Engineer: The target is the divalent-cation tolerance protein CutA from Roseobacteraceae: MTQPPPMGAVGAAKTRGVSARHNLPVDLNTGVTDHPVMHIIDIWVNCPSIDTADAITDALLDQQLIACANRYAPIQSAYVWDGGIQREQEHPLLLKTRADLAQQVEDAVRALHPYDVPPIIRIEATANADYLAWVHAVTRSM

The starting binder is a nanobody, numbered sequentially along its chain: DVQLQASGGGSVQAGGSLRLSCVASQNIDDLLGMGWYRQVPGSQRERVALIWSTYIDYAGSVEGRFTISRDNAKNSIYLQMNNLKPEDSAVYYCRAKGYGSYWGQGTQVTVSS

Analyst: Every structure here, and every gain, loss or tie in binding, is a computed estimate rather than a measurement.

Engineer: I'm thinking about S53N in the binder's CDR2. Is it worth it?

Analyst: Not for binding; little change is expected. Serine has no stable contact, and asparagine only grazes target Q63. The starting design remains the template, the best design so far, on which each variant is built.

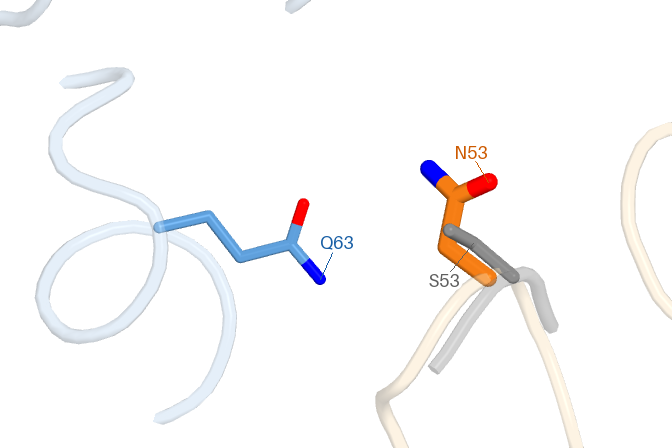
S53N near target Q63, with the old side chain in gray, the new one in orange and the target in blue. Here and below, any dashes link polar atoms that lie close in one sampled model; the text follows the consensus of the predictions, so the two can differ.

Engineer: With L32V+L50F+K97D, would the binder hold on more firmly?

Analyst: No, less firmly by prediction, and no reliable bound arrangement emerges. In the template, L32 in CDR1 rests against target D107, R110 and A111, and L50 in CDR2 against target L112. K97 in CDR3 hydrogen-bonds to the target backbone at R110, H113 and Y115. Aspartate cannot donate such bonds, though any of these substitutions could contribute to the loss.

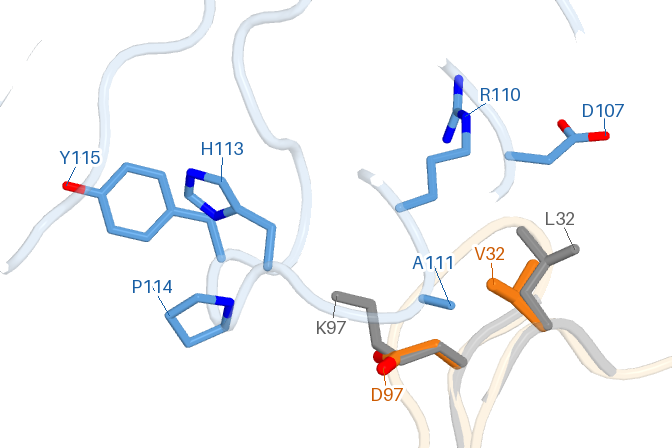
K97D and L32V overlaid on the template's pose, near target D107, R110, A111, H113 and Y115.

Engineer: Should I prioritize Y55T?

Analyst: No, predicted binding falls. This CDR2 tyrosine lies against target A59 and L112. Threonine is probably too short to cover that nonpolar patch, although the variant's placement is uncertain.

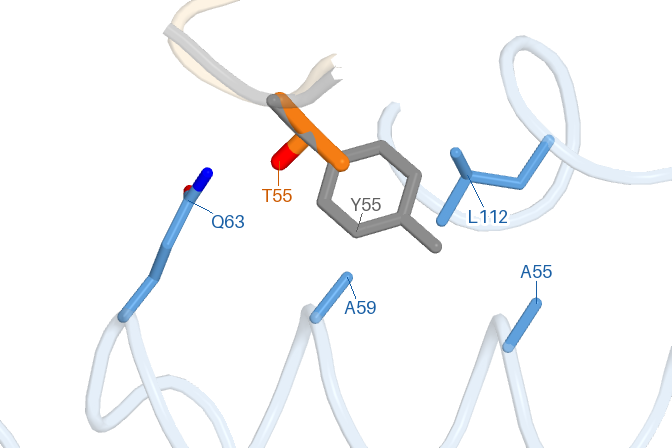
Y55T overlaid on the template's pose, near target A59, Q63 and L112.

Engineer: Is binding better after S53N+Y55F+S101N, or not?

Analyst: Better, by prediction, and this becomes the template. In CDR3, N101 keeps serine's hydrogen bond and packing with target D116. It adds a bond to the backbone of target P114 and another from its own backbone to D116. Binder F55 lies against target Q63 instead of A59 and L112, while binder N53 has no lasting contact.

The whole binder also shifts. Its framework R47 gains a salt bridge to target D51, and its D57 meets target L112. Its R95 trades bonds to target P114 and D116 for one to the backbone of target A111, which binder L32 leaves. The added bonds at N101 are a plausible cause of the gain, but this variant cannot assign the credit.

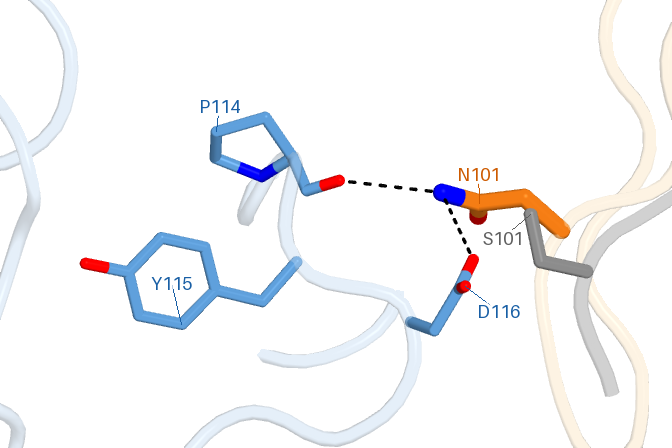
S101N beside target P114, Y115 and D116.

Engineer: Is binding lower or higher after L32H+Y99R+N101R?

Analyst: Much lower in the prediction, with no dependable complex. In the template, L32 contacts target D107 and R110, Y99 in CDR3 brushes target R110 and D116, and N101 bonds to the target loop carrying D116. Arginine might seem a good partner for that aspartate, but it could crowd the loop or repel target R110. The individual effects are unresolved.

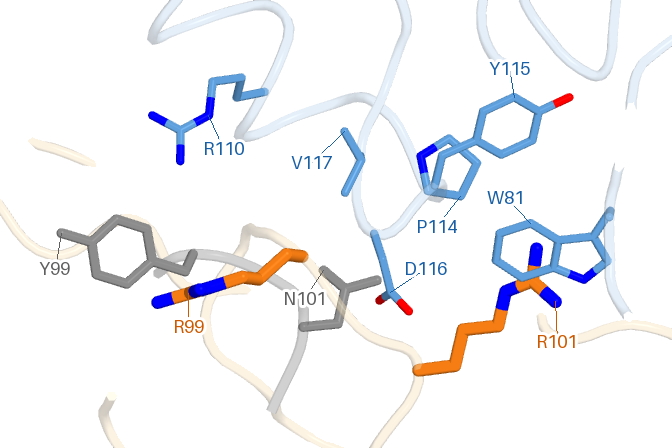
N101R and Y99R overlaid on the template's pose, near target R110, P114, Y115 and D116.

Engineer: Is K97N worth making?

Analyst: Probably not; binding is predicted to fall. The template's lysine lies along target R110 and bonds to the target backbone at Y115 and D116. Asparagine bonds to the backbone at R110 and H113 instead, and the binder moves.

Its W52, N53 and T54 gain contacts with target Q63, but its F55 loses Q63, its L32 loses target R110, and its R47 loses the salt bridge to target D51. A short, neutral hydrogen-bond donor apparently cannot replace lysine's reach and charge.

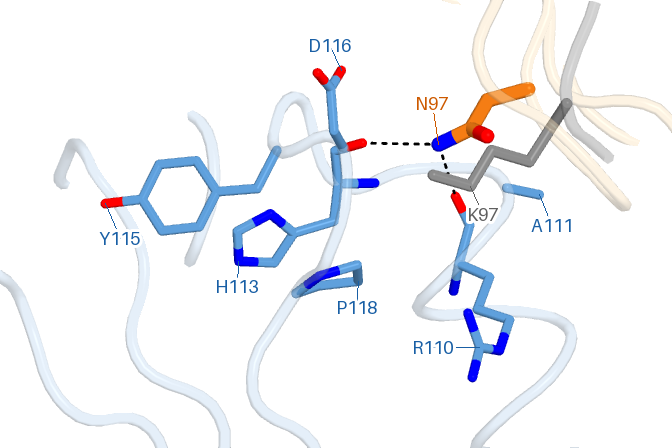
K97N among target R110, H113, Y115 and D116.

Engineer: Would W52I give a firmer hold?

Analyst: No, a far weaker one is predicted. This CDR2 tryptophan spans target A59, A108, A111 and L112, a nonpolar surface formed by separate helical stretches. The isoleucine variant has no convincing placement. Small alanines leave room for a broad ring, and a compact, branched side chain probably cannot fill it.

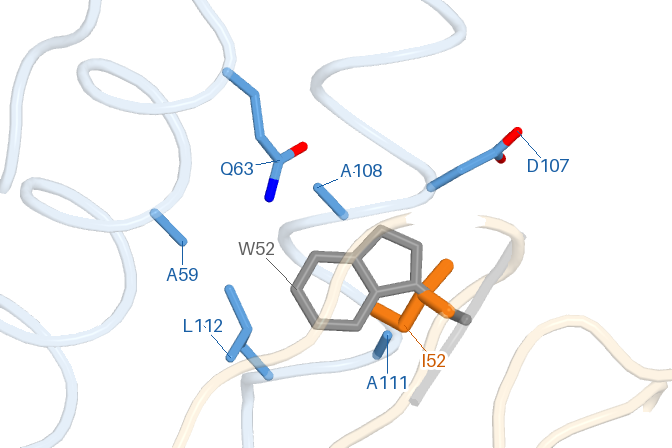
W52I overlaid on the template's pose, near target A59, A108, A111 and L112.

Engineer: Should N101T be high on my list?

Analyst: No, predicted binding drops sharply. The binder's asparagine bonds to target D116 and the backbone of P114, whereas threonine's contacts cannot be assigned reliably. Threonine is also polar, but it branches close to the backbone and lacks the amide's reach. Since the starting design accommodates serine here, that branching may matter as well as length.

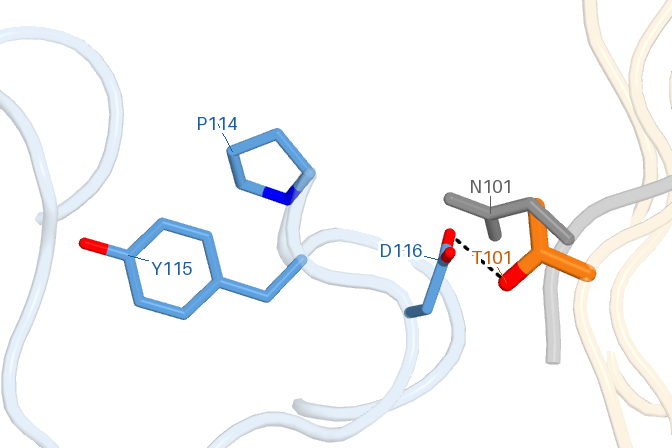
N101T beside target P114, Y115 and D116.

Engineer: Does L32M+L50K+F55W improve binding, or not?

Analyst: It is predicted to make it much worse, leaving the binding geometry unclear. The template's L32 touches target D107 and R110, its L50 target L112, and its F55 target Q63. Lysine could put a charge against a hydrophobic leucine, and tryptophan could be too bulky, but neither effect is separated from the methionine's.

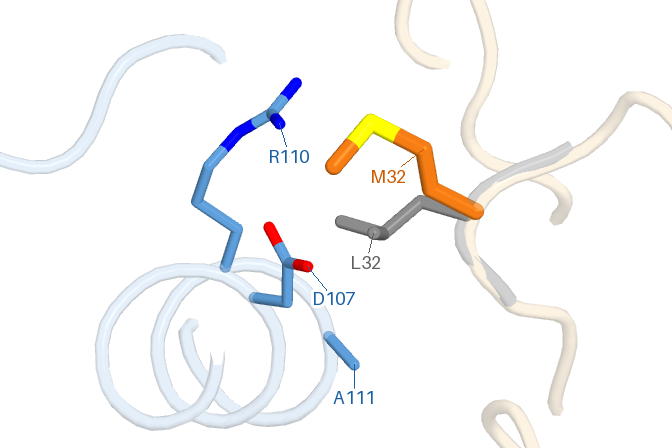
L32M overlaid on the template's pose, near target D107, R110 and A111.

Engineer: Does L32Y+L50F+K97I leave binding lower or higher?

Analyst: Far lower, as computed, with no trustworthy arrangement. Larger rings replace the binder leucines that meet target D107, R110 and L112, and isoleucine cannot make lysine's side-chain bonds to the target backbone. Crowding, lost hydrogen bonds or both could be responsible.

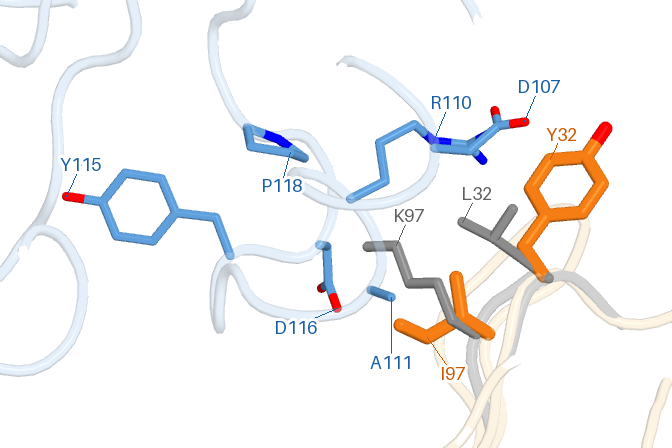
L32Y and K97I overlaid on the template's pose, near target D107, R110, Y115 and D116.

Engineer: What about K97L alone? Worth it?

Analyst: Probably not; a large loss is predicted, and the binder finds no clear position. Leucine might mimic lysine's hydrocarbon stem against target R110, but it has no charged tip to offer the target backbone at Y115 and D116. Together with K97N, this suggests that the site needs both length and a positive hydrogen-bond donor.

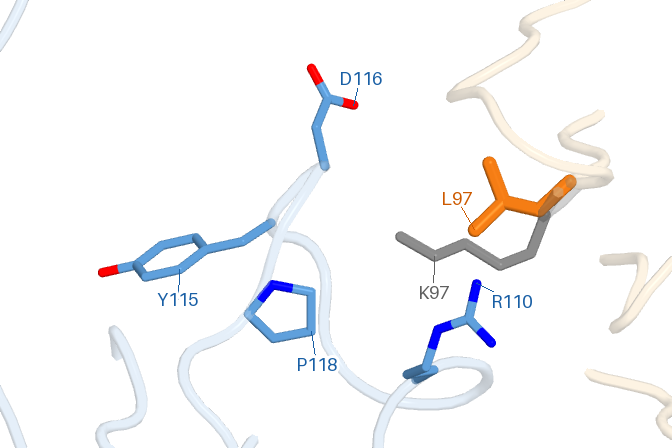
K97L overlaid on the template's pose, near target R110, Y115 and D116.

Engineer: If the binder carried F55L, would it grip more firmly?

Analyst: No, much less firmly, according to the prediction. The template's phenylalanine leans on target Q63, and the leucine variant cannot be placed with confidence. That contact alone hardly explains so large a loss. Given Y55T as well, a flat aromatic ring seems to matter here beyond simple hydrophobicity.

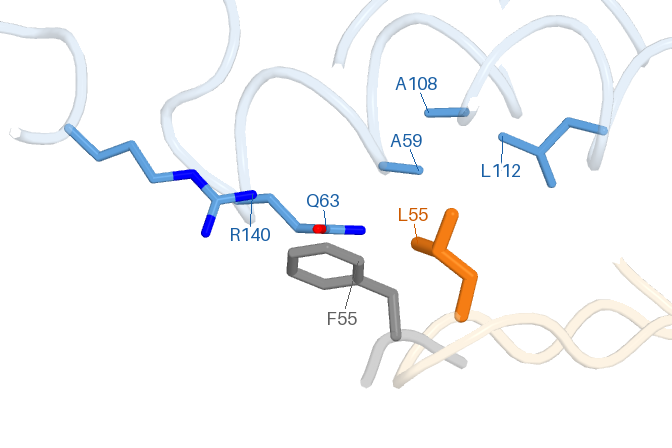
F55L near target A59, Q63, A108 and L112.

Engineer: Should I prioritize G33S when choosing which binders to make?

Analyst: Yes, predicted binding rises, and G33S joins the template. This CDR1 glycine has no persistent contact, while serine nestles against target A111 and hydrogen-bonds to its backbone. A small hydroxyl-bearing side chain seems to make use of an empty space.

The binder shifts too. Its L31 reaches target D107, its W52 reaches target Q63, and its R47 exchanges the salt bridge with target D51 for a bond to the backbone of target L112. Binder L32 and L50 lose target R110 and L112, respectively.

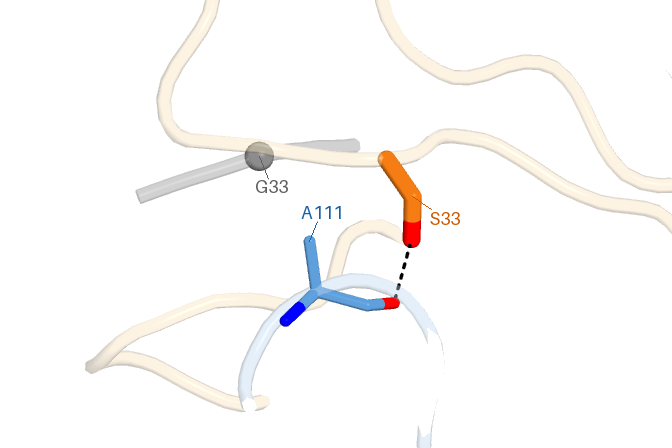
G33S beside target A111.

Engineer: Is binding better after L31Y+K97L+G98N, or not?

Analyst: No, it is expected to be far worse, with no well-defined complex. In the template, L31 touches target D107, and G98 in CDR3 skims target R110 and A111. Binder K97 now rests on target A111 and bonds to the target backbone at R110, H113 and Y115. K97L is damaging by itself in the previous template, so it may suffice here, and its companions do not rescue it.

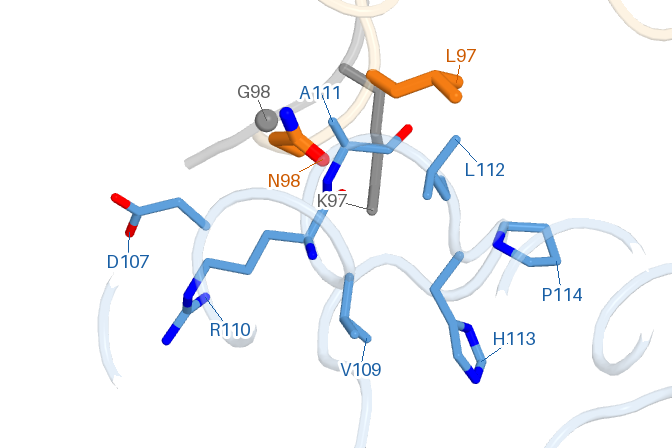
K97L and G98N overlaid on the template's pose, near target D107, R110, A111 and H113.

Engineer: Is binding lower or higher with W52L?

Analyst: Lower, by prediction. Leucine keeps the tryptophan's contacts with target A108, A111 and L112 but no longer reaches A59 or Q63. Binder L50 regains target L112, while binder R47 and T54 lose their hydrogen bonds to target L112 and Q63, respectively. As with isoleucine, the likely shortfall is breadth: leucine covers only one side of the patch.

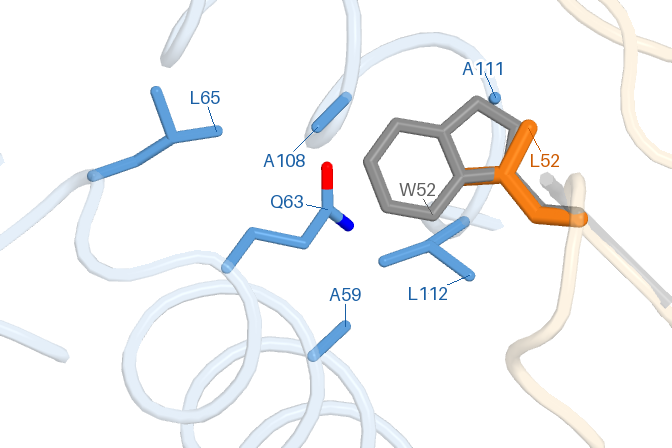
W52L among target A59, Q63, A108, A111 and L112.

Engineer: I'm considering S33M. Is it worth it?

Analyst: Probably not; predicted binding is far lower, with no credible placement. Methionine lacks the hydroxyl that lets the binder's serine bond to the backbone of target A111, and it is probably too large for a position that accepts glycine and serine.

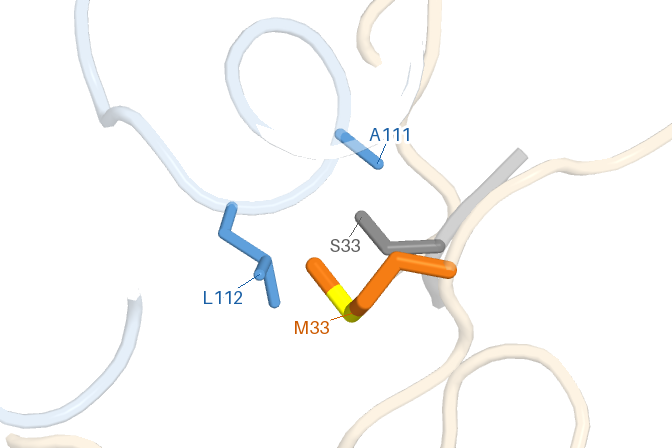
S33M beside target A111 and L112.

Engineer: With D57H, would the binder hold the target more firmly?

Analyst: Yes, more firmly by prediction, and this variant becomes the template. This CDR2 aspartate only brushes target A55, whereas histidine sits against target A55 and D51 and hydrogen-bonds to D51. Removing a negative charge near that acidic residue may also help. Binder L50 regains target L112, although binder L31 leaves target D107 and binder T54 loses its bond to target Q63.

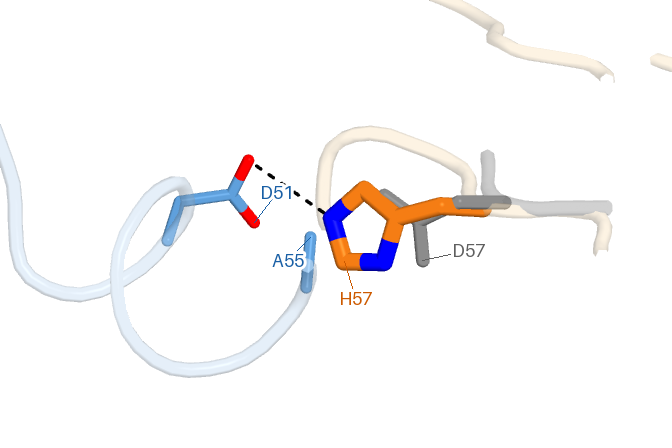
D57H beside target D51 and A55.

Engineer: Which design comes out best overall?

Analyst: The best carries G33S+S53N+Y55F+D57H+S101N. It is predicted to bind far better than the start, with a confidently modelled interface: DVQLQASGGGSVQAGGSLRLSCVASQNIDDLLSMGWYRQVPGSQRERVALIWNTFIHYAGSVEGRFTISRDNAKNSIYLQMNNLKPEDSAVYYCRAKGYGNYWGQGTQVTVSS

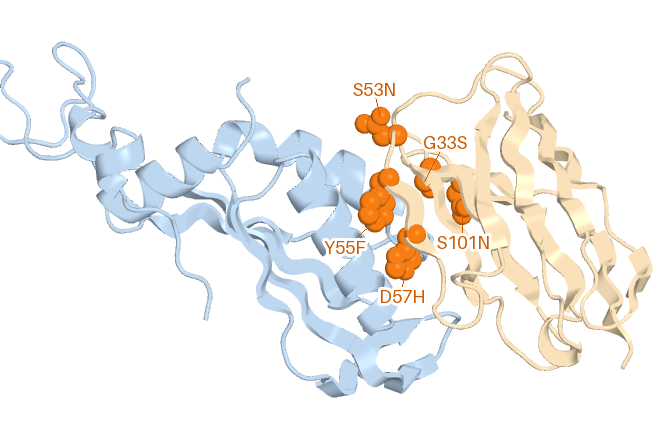
The final complex, with the target in pale blue, the binder in pale orange and the substituted side chains as orange spheres.

Engineer: What does this target want from a binder?

Analyst: The predictions favor aromatic cover for its helical surface. Binder W52 spans target A59, Q63, A108, A111 and L112, and binder F55 now covers target A55, D58, A59 and L112, with binder L50 also against L112.

They also favor hydrogen-bond donors facing the target backbone: a small serine at binder 33 for A111, arginine at 47 for L112, arginine at 95 for P114, and a long, charged lysine at 97 for R110, H113 and Y115. Polar partners complete the interface. Binder R95 and N101 engage target D116, binder H57 target D51, binder N53 target Q63, and binder Y99 target Q103 and D107.

They disfavor smaller, nonaromatic side chains at binder 52 and 55, short or nonpolar replacements at 97, threonine at 101 and bulk at 33. Binder positions 31, 32, 50, 98 and 99 change only in combinations, so their individual preferences remain open.